Researcher: The target is a NUDIX hydrolase from a Gemmatimonadaceae bacterium.

Target sequence: MSDRHPGADEPPRHVVAVLGLVSNERSEVLLLEGRHGWELPGGQVEEGESLLEALAREVFEETGVEIAVDRLAGVYTNRTAPARVVIAFHCHAIAGEPTPSVESPRVEWVAREAALERPARPATVDRLRELLAADRGVIYRAYDSDPYRPGASRRI

Starting minibinder: NEEERRARRKLRRFLRVLLIYLHRALRKSSDPGARAAIRRQIAIASPMLKAVLDAQEADGTDPRNF

A model of the two together, with the target as the first chain:
Amino acid sequence: MSDRHPGADEPPRHVVAVLGLVSNERSEVLLLEGRHGWELPGGQVEEGESLLEALAREVFEETGVEIAVDRLAGVYTNRTAPARVVIAFHCHAIAGEPTPSVESPRVEWVAREAALERPARPATVDRLRELLAADRGVIYRAYDSDPYRPGASRRI
Amino acid sequence: NEEERRARRKLRRFLRVLLIYLHRALRKSSDPGARAAIRRQIAIASPMLKAVLDAQEADGTDPRNF
């Protein structure tokens, strides 16, 4: 917003977002096609929500799928303004069917072997690759946007 | 203003959930009259959600921008 700039006396602000790598019983992963191509389900954490509440809400609102969270899988920092922290989880589906919407005309279970072929945005491709490969530990990486410049990926 | 943005986020959330349940109801219904009624409700709610999304994009508050 052009009307508000943080001053020296205000705490820094970061947008916090959550993402889910949601698997089903066939080990397929849930992807949705939005205006920027295929993406993982997720969104911004609202005031008053825990990270897990926000994730369950966003996945349901975007896809109609209900989830259980299995573990923390990744933490990402986008250093380009507005600053963002993106927290990614491994999840599994417990109910519901993928449901297309106005903002996501396709919402699909995609075989893991084919999932990386779907996204167009490099940041999404990098996160999906890392999250698919994350069998333990937490992936940790900073990056810049506009243009996309990935930092080193670390498992911690 | 901030009050308007908060109201848009609440309306967006409400409409997203409403449309999920309308589509579930449509999938479960076989009665032609019920299906027509559900389709009419979807036809009203979908453009409302689109308008909210367009307003958020114009205001630079698109929540998928991360």

Modeller: Every structure and outcome here comes from a prediction model, with no binding measurements behind it.

Researcher: What happens when the binder takes K10L, I20V, H23Y and K28A?

Modeller: The candidate ranks about level with the start, which remains the working design. In the first helix, the shorter V20 keeps the target's F60 and G64 but loses T99, while Y23 rests against T99 as histidine does. Positions 10 and 28 have no steady target contact either way.

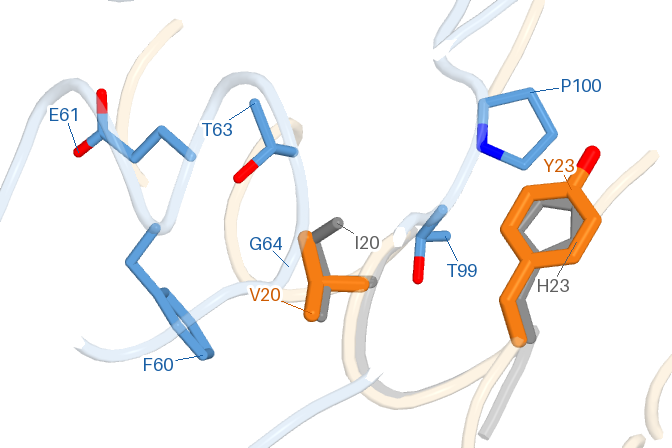
I20V and H23Y near target F60, G64 and T99, with old side chains gray, new ones orange and target residues blue. These views use one predicted model apiece and draw its polar contacts as dashes; the description keeps to bonds found in a majority of the models.

Researcher: What about R27K with L49E?

Modeller: The predicted effect is negative. K27 forms a salt bridge with the target's E97, but in the second helix E49 puts a charge against the target's hydrophobic V102, probably a poorer match than leucine. The binder's R16 also loses salt bridges to target E58, E61 and E62.

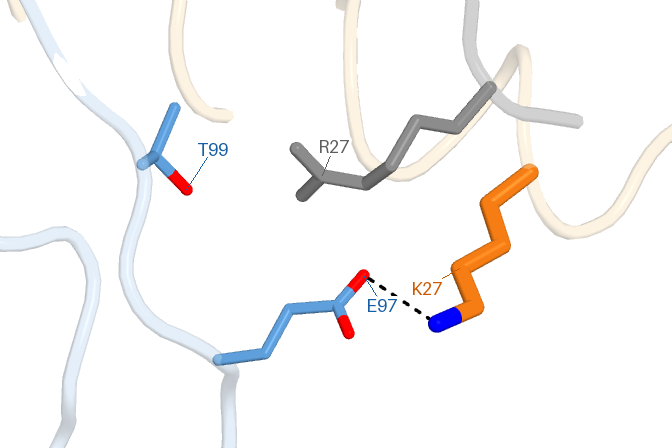
R27K beside target E97 and T99.

Researcher: And R16I with L53D?

Modeller: That pair comes out far behind in the prediction. The binder's R16 forms salt bridges with the target's E58, E61, E62 and E103, whereas isoleucine only lies against E61. D53 largely gives up leucine's contact with target E103 and puts an acid near it. Both plausibly suit this negative surface poorly.

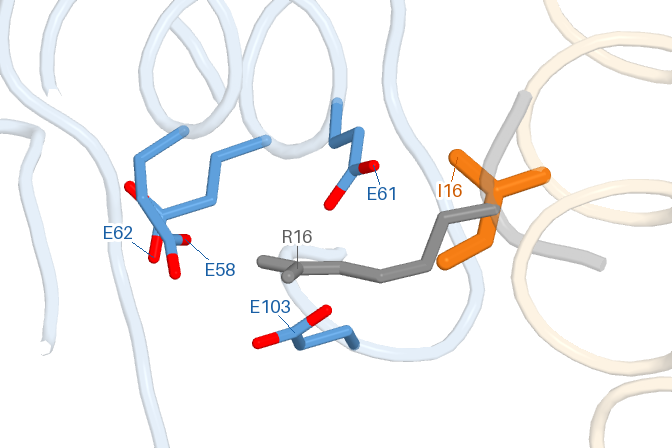
R16I among target E58, E61, E62 and E103.

Researcher: How do L53W and E57H fare?

Modeller: They are predicted to be harmless but no help, so neither is kept. W53 still lies against the target's E103, and H57 replaces a salt bridge to target R35 with a hydrogen bond and packing. The binder's R16 trades several salt bridges for hydrogen bonds to the target's backbone, which may compensate.

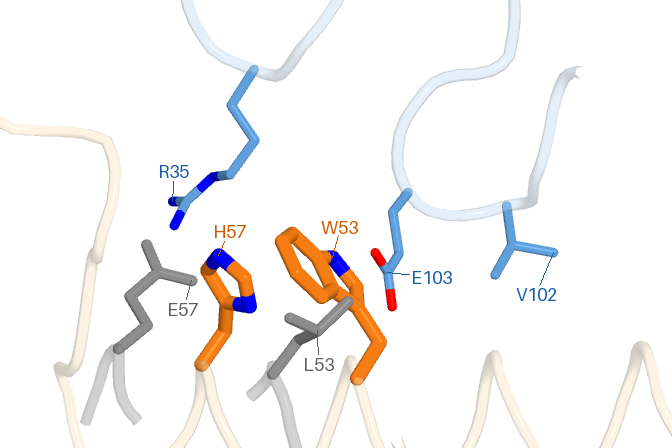
L53W and E57H with target R35, V102 and E103.

Researcher: What do R12K and R64S do?

Modeller: The ranking is essentially unchanged, and the working design stays. K12 loses the salt bridge to target E103. In the binder's tail, S64 gives up bridges to target E39 and E62 and hydrogen bonds to the L40 and G42 backbone. New hydrogen bonds from binder N65 and F66 to target R121 and Y143, respectively, may offset those losses.

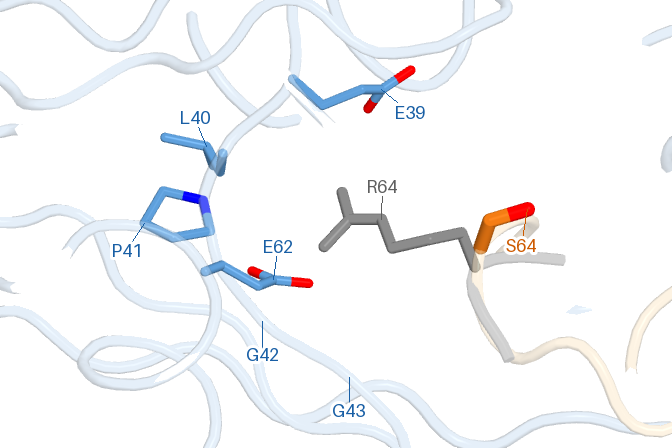
R64S near target E39, L40, G42 and E62.

Researcher: Suppose the substitutions are R13W, Y21L, K50Y and D59A.

Modeller: This candidate ranks far lower. It has no reliably predicted placement on the target, so there are no new contacts to read. In the working design, R13 bridges to target E49 and E61, Y21 touches target F60 and K50 touches target V102, while D59 has no steady partner. No single substitution can be blamed.

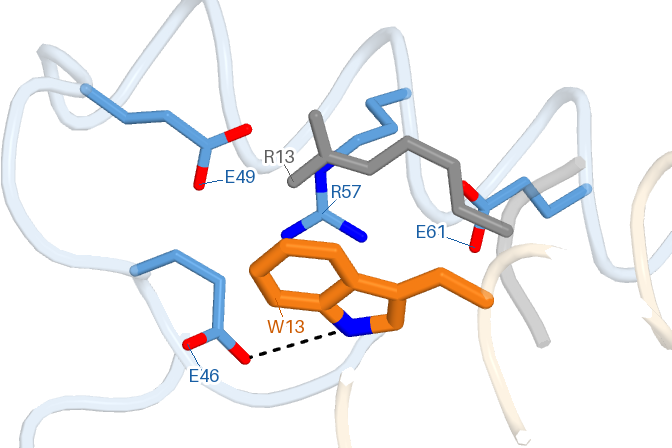
R13W with target E46, E49, R57 and E61.

Researcher: What about R24H with L53I?

Modeller: Expect a much weaker binder. The binder's R24 lies along target F60, hydrogen-bonds to the G64 backbone and forms a salt bridge with E66. The shorter histidine keeps none of this. I53 still touches target E103, so position 24 is the likelier cause, though it isn't isolated.

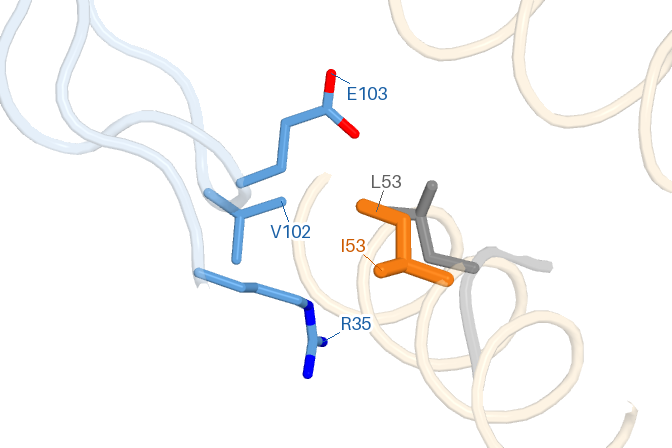
L53I near target R35, V102 and E103.

Researcher: And R13S with N65D?

Modeller: These come out ahead in the prediction and enter the working design. S13 hydrogen-bonds to target E61, giving up arginine's salt bridges but also removing a positive charge from beside target R57. D65 keeps its backbone hydrogen bond to target R84 and adds a salt bridge with it, while binder D62 gains one with target R35. Better charge matching at either site could explain the gain.

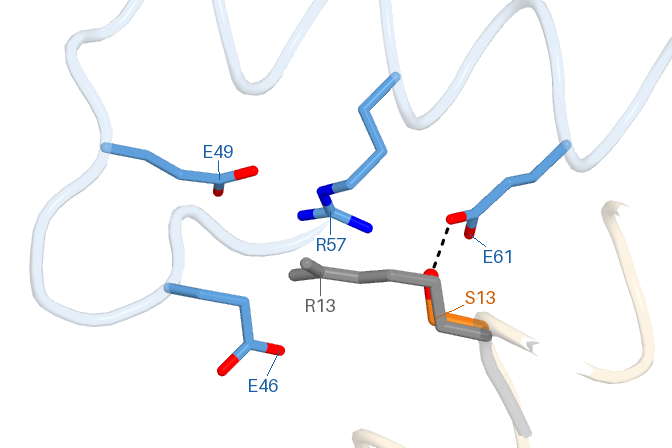
R13S with target E46, E49, R57 and E61.

Researcher: From there, what do S13Y, K50F, L53I and D62N give?

Modeller: The predicted effect is strongly negative, and the model cannot place the binder with confidence. The substitutions disturb S13's hydrogen bond to target E61, L53's packing against target V102 and E103, and D62's links to target R35 and H36. Like the earlier candidate with an uncertain placement, this one has aromatics at 13 and 50, so crowding is a possibility.

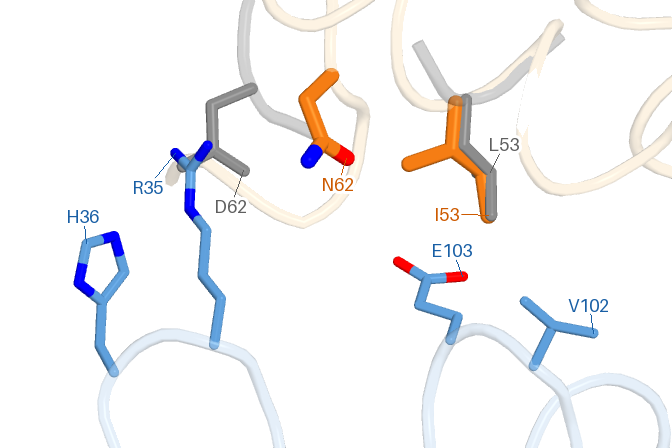
D62N and L53I with target R35, H36, V102 and E103.

Researcher: How about L49F with R64K?

Modeller: The candidate ranks lower. K64 preserves the hydrogen bonds to the target's L40 and G42 backbone and the bridge to E62. F49 extends from target V102 to E103, while binder R16 loses bridges to target E58 and E61. Since even serine at 64 is tolerated in another candidate, I suspect the bulkier F49.

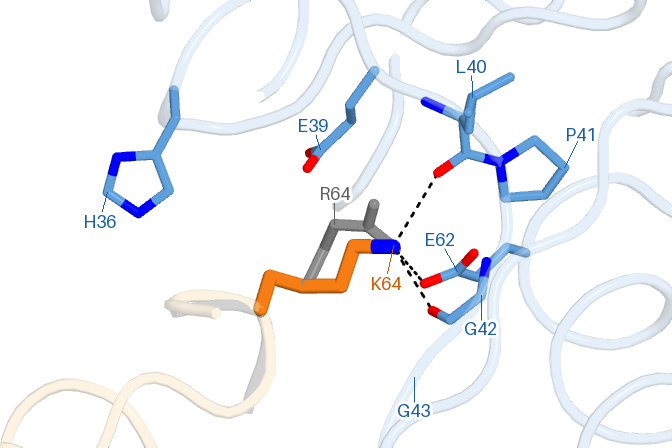
R64K near target E39, L40, G42 and E62.

Researcher: And L49F paired with Y21M?

Modeller: Together they are predicted to be very harmful. F49 again touches target V102 and E103, M21 only grazes target F60 where tyrosine sits against it, and binder R9 loses its bridge to target E46. These modest changes don't readily explain so large a drop.

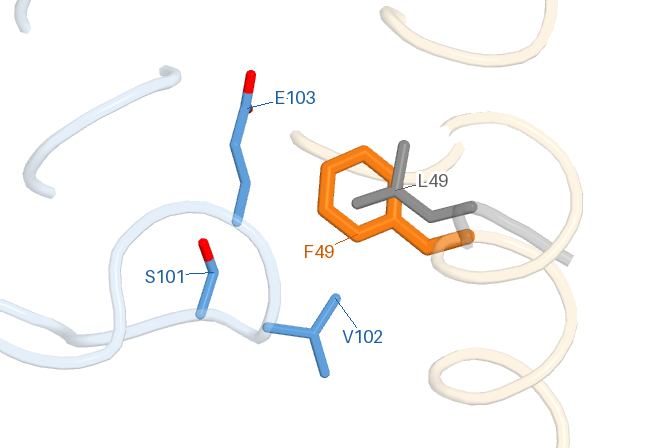
L49F beside target S101, V102 and E103.

Researcher: What happens with S46N and E57Y?

Modeller: This is expected to be a stronger binder, and it becomes the working design. N46 settles against the target's V102, which serine hardly reaches. Y57 lies against target R35, and the salt bridges to that arginine from binder positions 57 and 62 both go. Aromatic rings pair well with arginine, so added packing may outweigh the lost charge pairs.

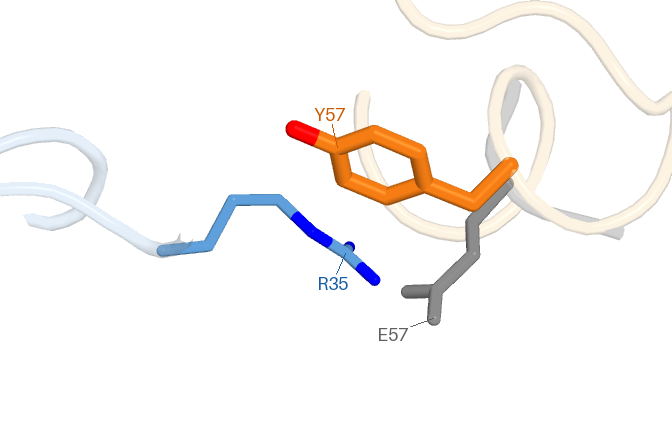
E57Y beside target R35.

Researcher: What about L49H with R64E?

Modeller: They come out behind in the prediction, although H49 keeps target V102 and adds a hydrogen bond to E103. E64 leaves the target's E39, L40, G42 and E62 for G34 and R35, as an acid repelled by glutamates might. Binder F66 also loses contact with target R84. Either substitution could be responsible.

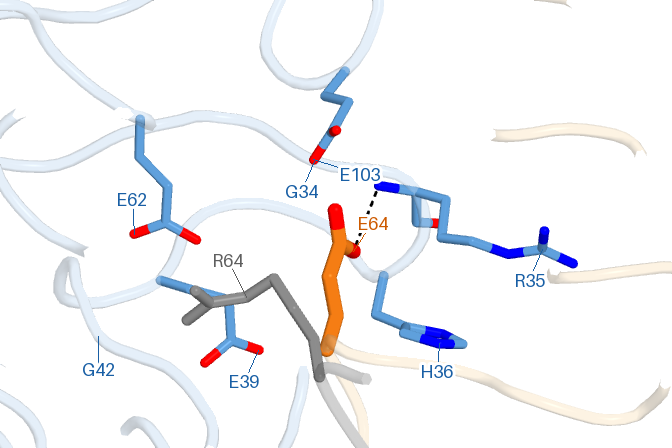
R64E with target G34, R35, E39, G42 and E62.

Researcher: How do L19I, Y21L, K50A and T61V fare?

Modeller: The predicted effect is positive, and the working design takes them all. Binder I19 gains contact with target S101. A50 fits against target V102, which lysine only brushes, and binder N46 gains a hydrogen bond to the V102 backbone. V61 has no steady target contact, and L21 mostly loses target F60, so that ring contact appears dispensable here. A closer fit around the target's S101 and V102 is a plausible explanation.

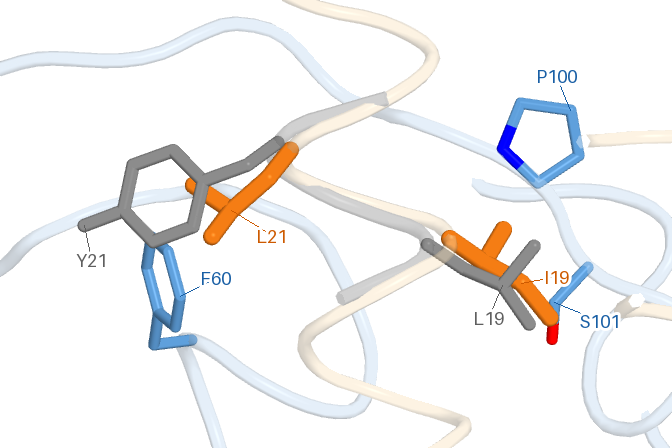
L19I and Y21L with target F60, P100 and S101.

Researcher: What if N46S and Y57E restore those starting residues?

Modeller: That ranks lower. E57 regains its salt bridge with target R35, but S46 loses the backbone hydrogen bond and most of the contact with target V102. Binder I19 and A50 lose their target contacts too, which suggests N46 and Y57, singly or together, help seat the binder.

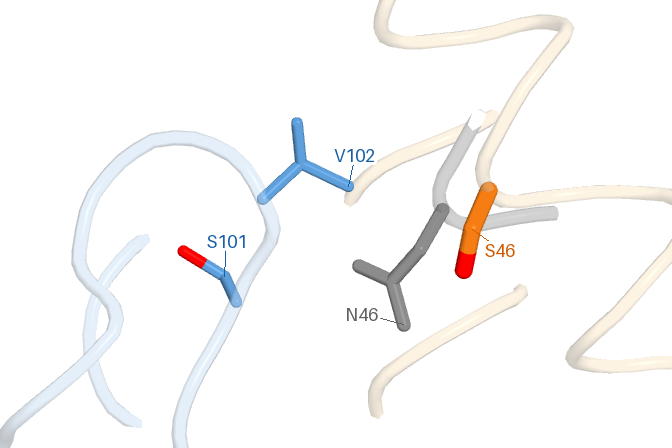
N46S beside target S101 and V102.

Researcher: And R12N with R16H?

Modeller: The prediction puts this candidate far behind. N12 loses the bridge to target E103. H16 touches target E61 and hydrogen-bonds to E103, but being shorter and mostly uncharged, it makes none of arginine's salt bridges. Losing the bridge from position 12 is tolerated in an earlier candidate, which points toward position 16.

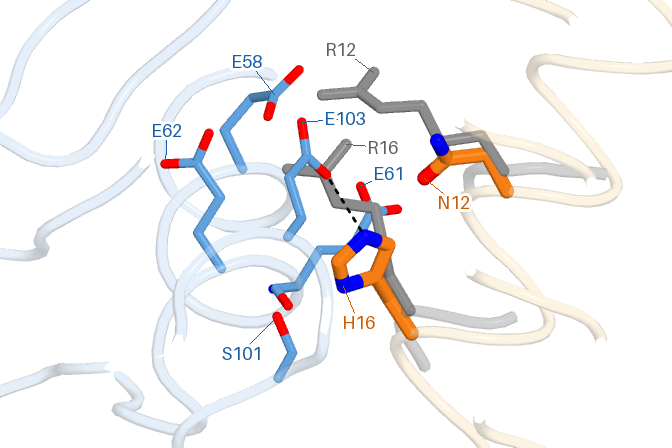
R16H and R12N with target E58, E61, E62 and E103.

Researcher: What do R16Y and L53F do?

Modeller: They are predicted to be harmful. Y16 lies against target E61 and E62 without balancing their charge, and binder R12 loses its bridge to target E103. F53 keeps leucine's contact with E103, so the missing charge at 16 is again the likelier cause.

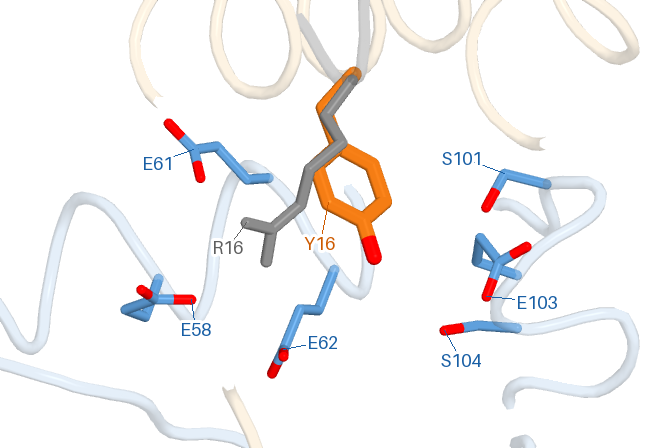
R16Y among target E58, E61, E62 and E103.

Researcher: Which design is best overall?

Modeller: The working design with R13S, L19I, Y21L, S46N, K50A, E57Y, T61V and N65D. It ranks far above the start and has a confidently predicted interface.

Its sequence is: NEEERRARRKLRSFLRVLIILLHRALRKSSDPGARAAIRRQIAIANPMLAAVLDAQYADGVDPRDF

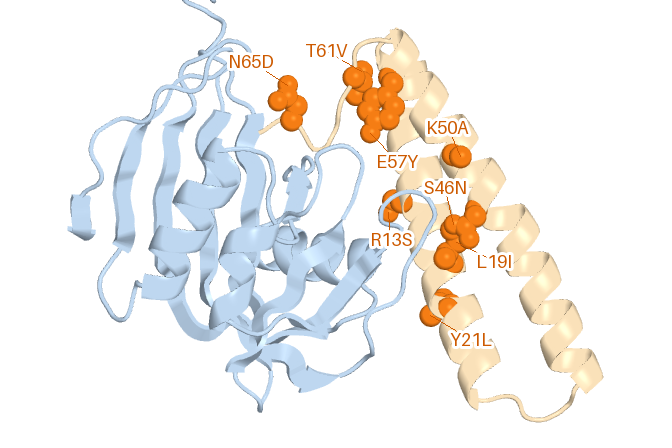
The whole final complex, with the target pale blue, the binder pale orange and side chains that differ from the start as orange spheres.

Researcher: So what does this target want from a binder?

Modeller: In the first helix, the predictions favor R16 facing the target's E58, E61, E62 and E103, and R24 reaching its F60, G64 and E66. Between them, hydrophobic I20 covers target F60 and T99. They also favor a small polar S13 near target R57 and E61, and I19 against target S101.

In the second helix, they favor modest side chains around the target's V102, namely N46, L49 and A50, with L53 against target E103 and Y57 against target R35. In the tail, D65 pairs with target R84, and F66, never varied, sits among target A17, L19, G43 and V86. Binder R64 makes many contacts but appears less essential than they suggest.

The predictions disfavor replacing the binder's R16, R24 or L49, putting acids at 53 or 64, and combining aromatics at 13 and 50. Because the substitutions all come in groups, each of these single-position preferences is an inference.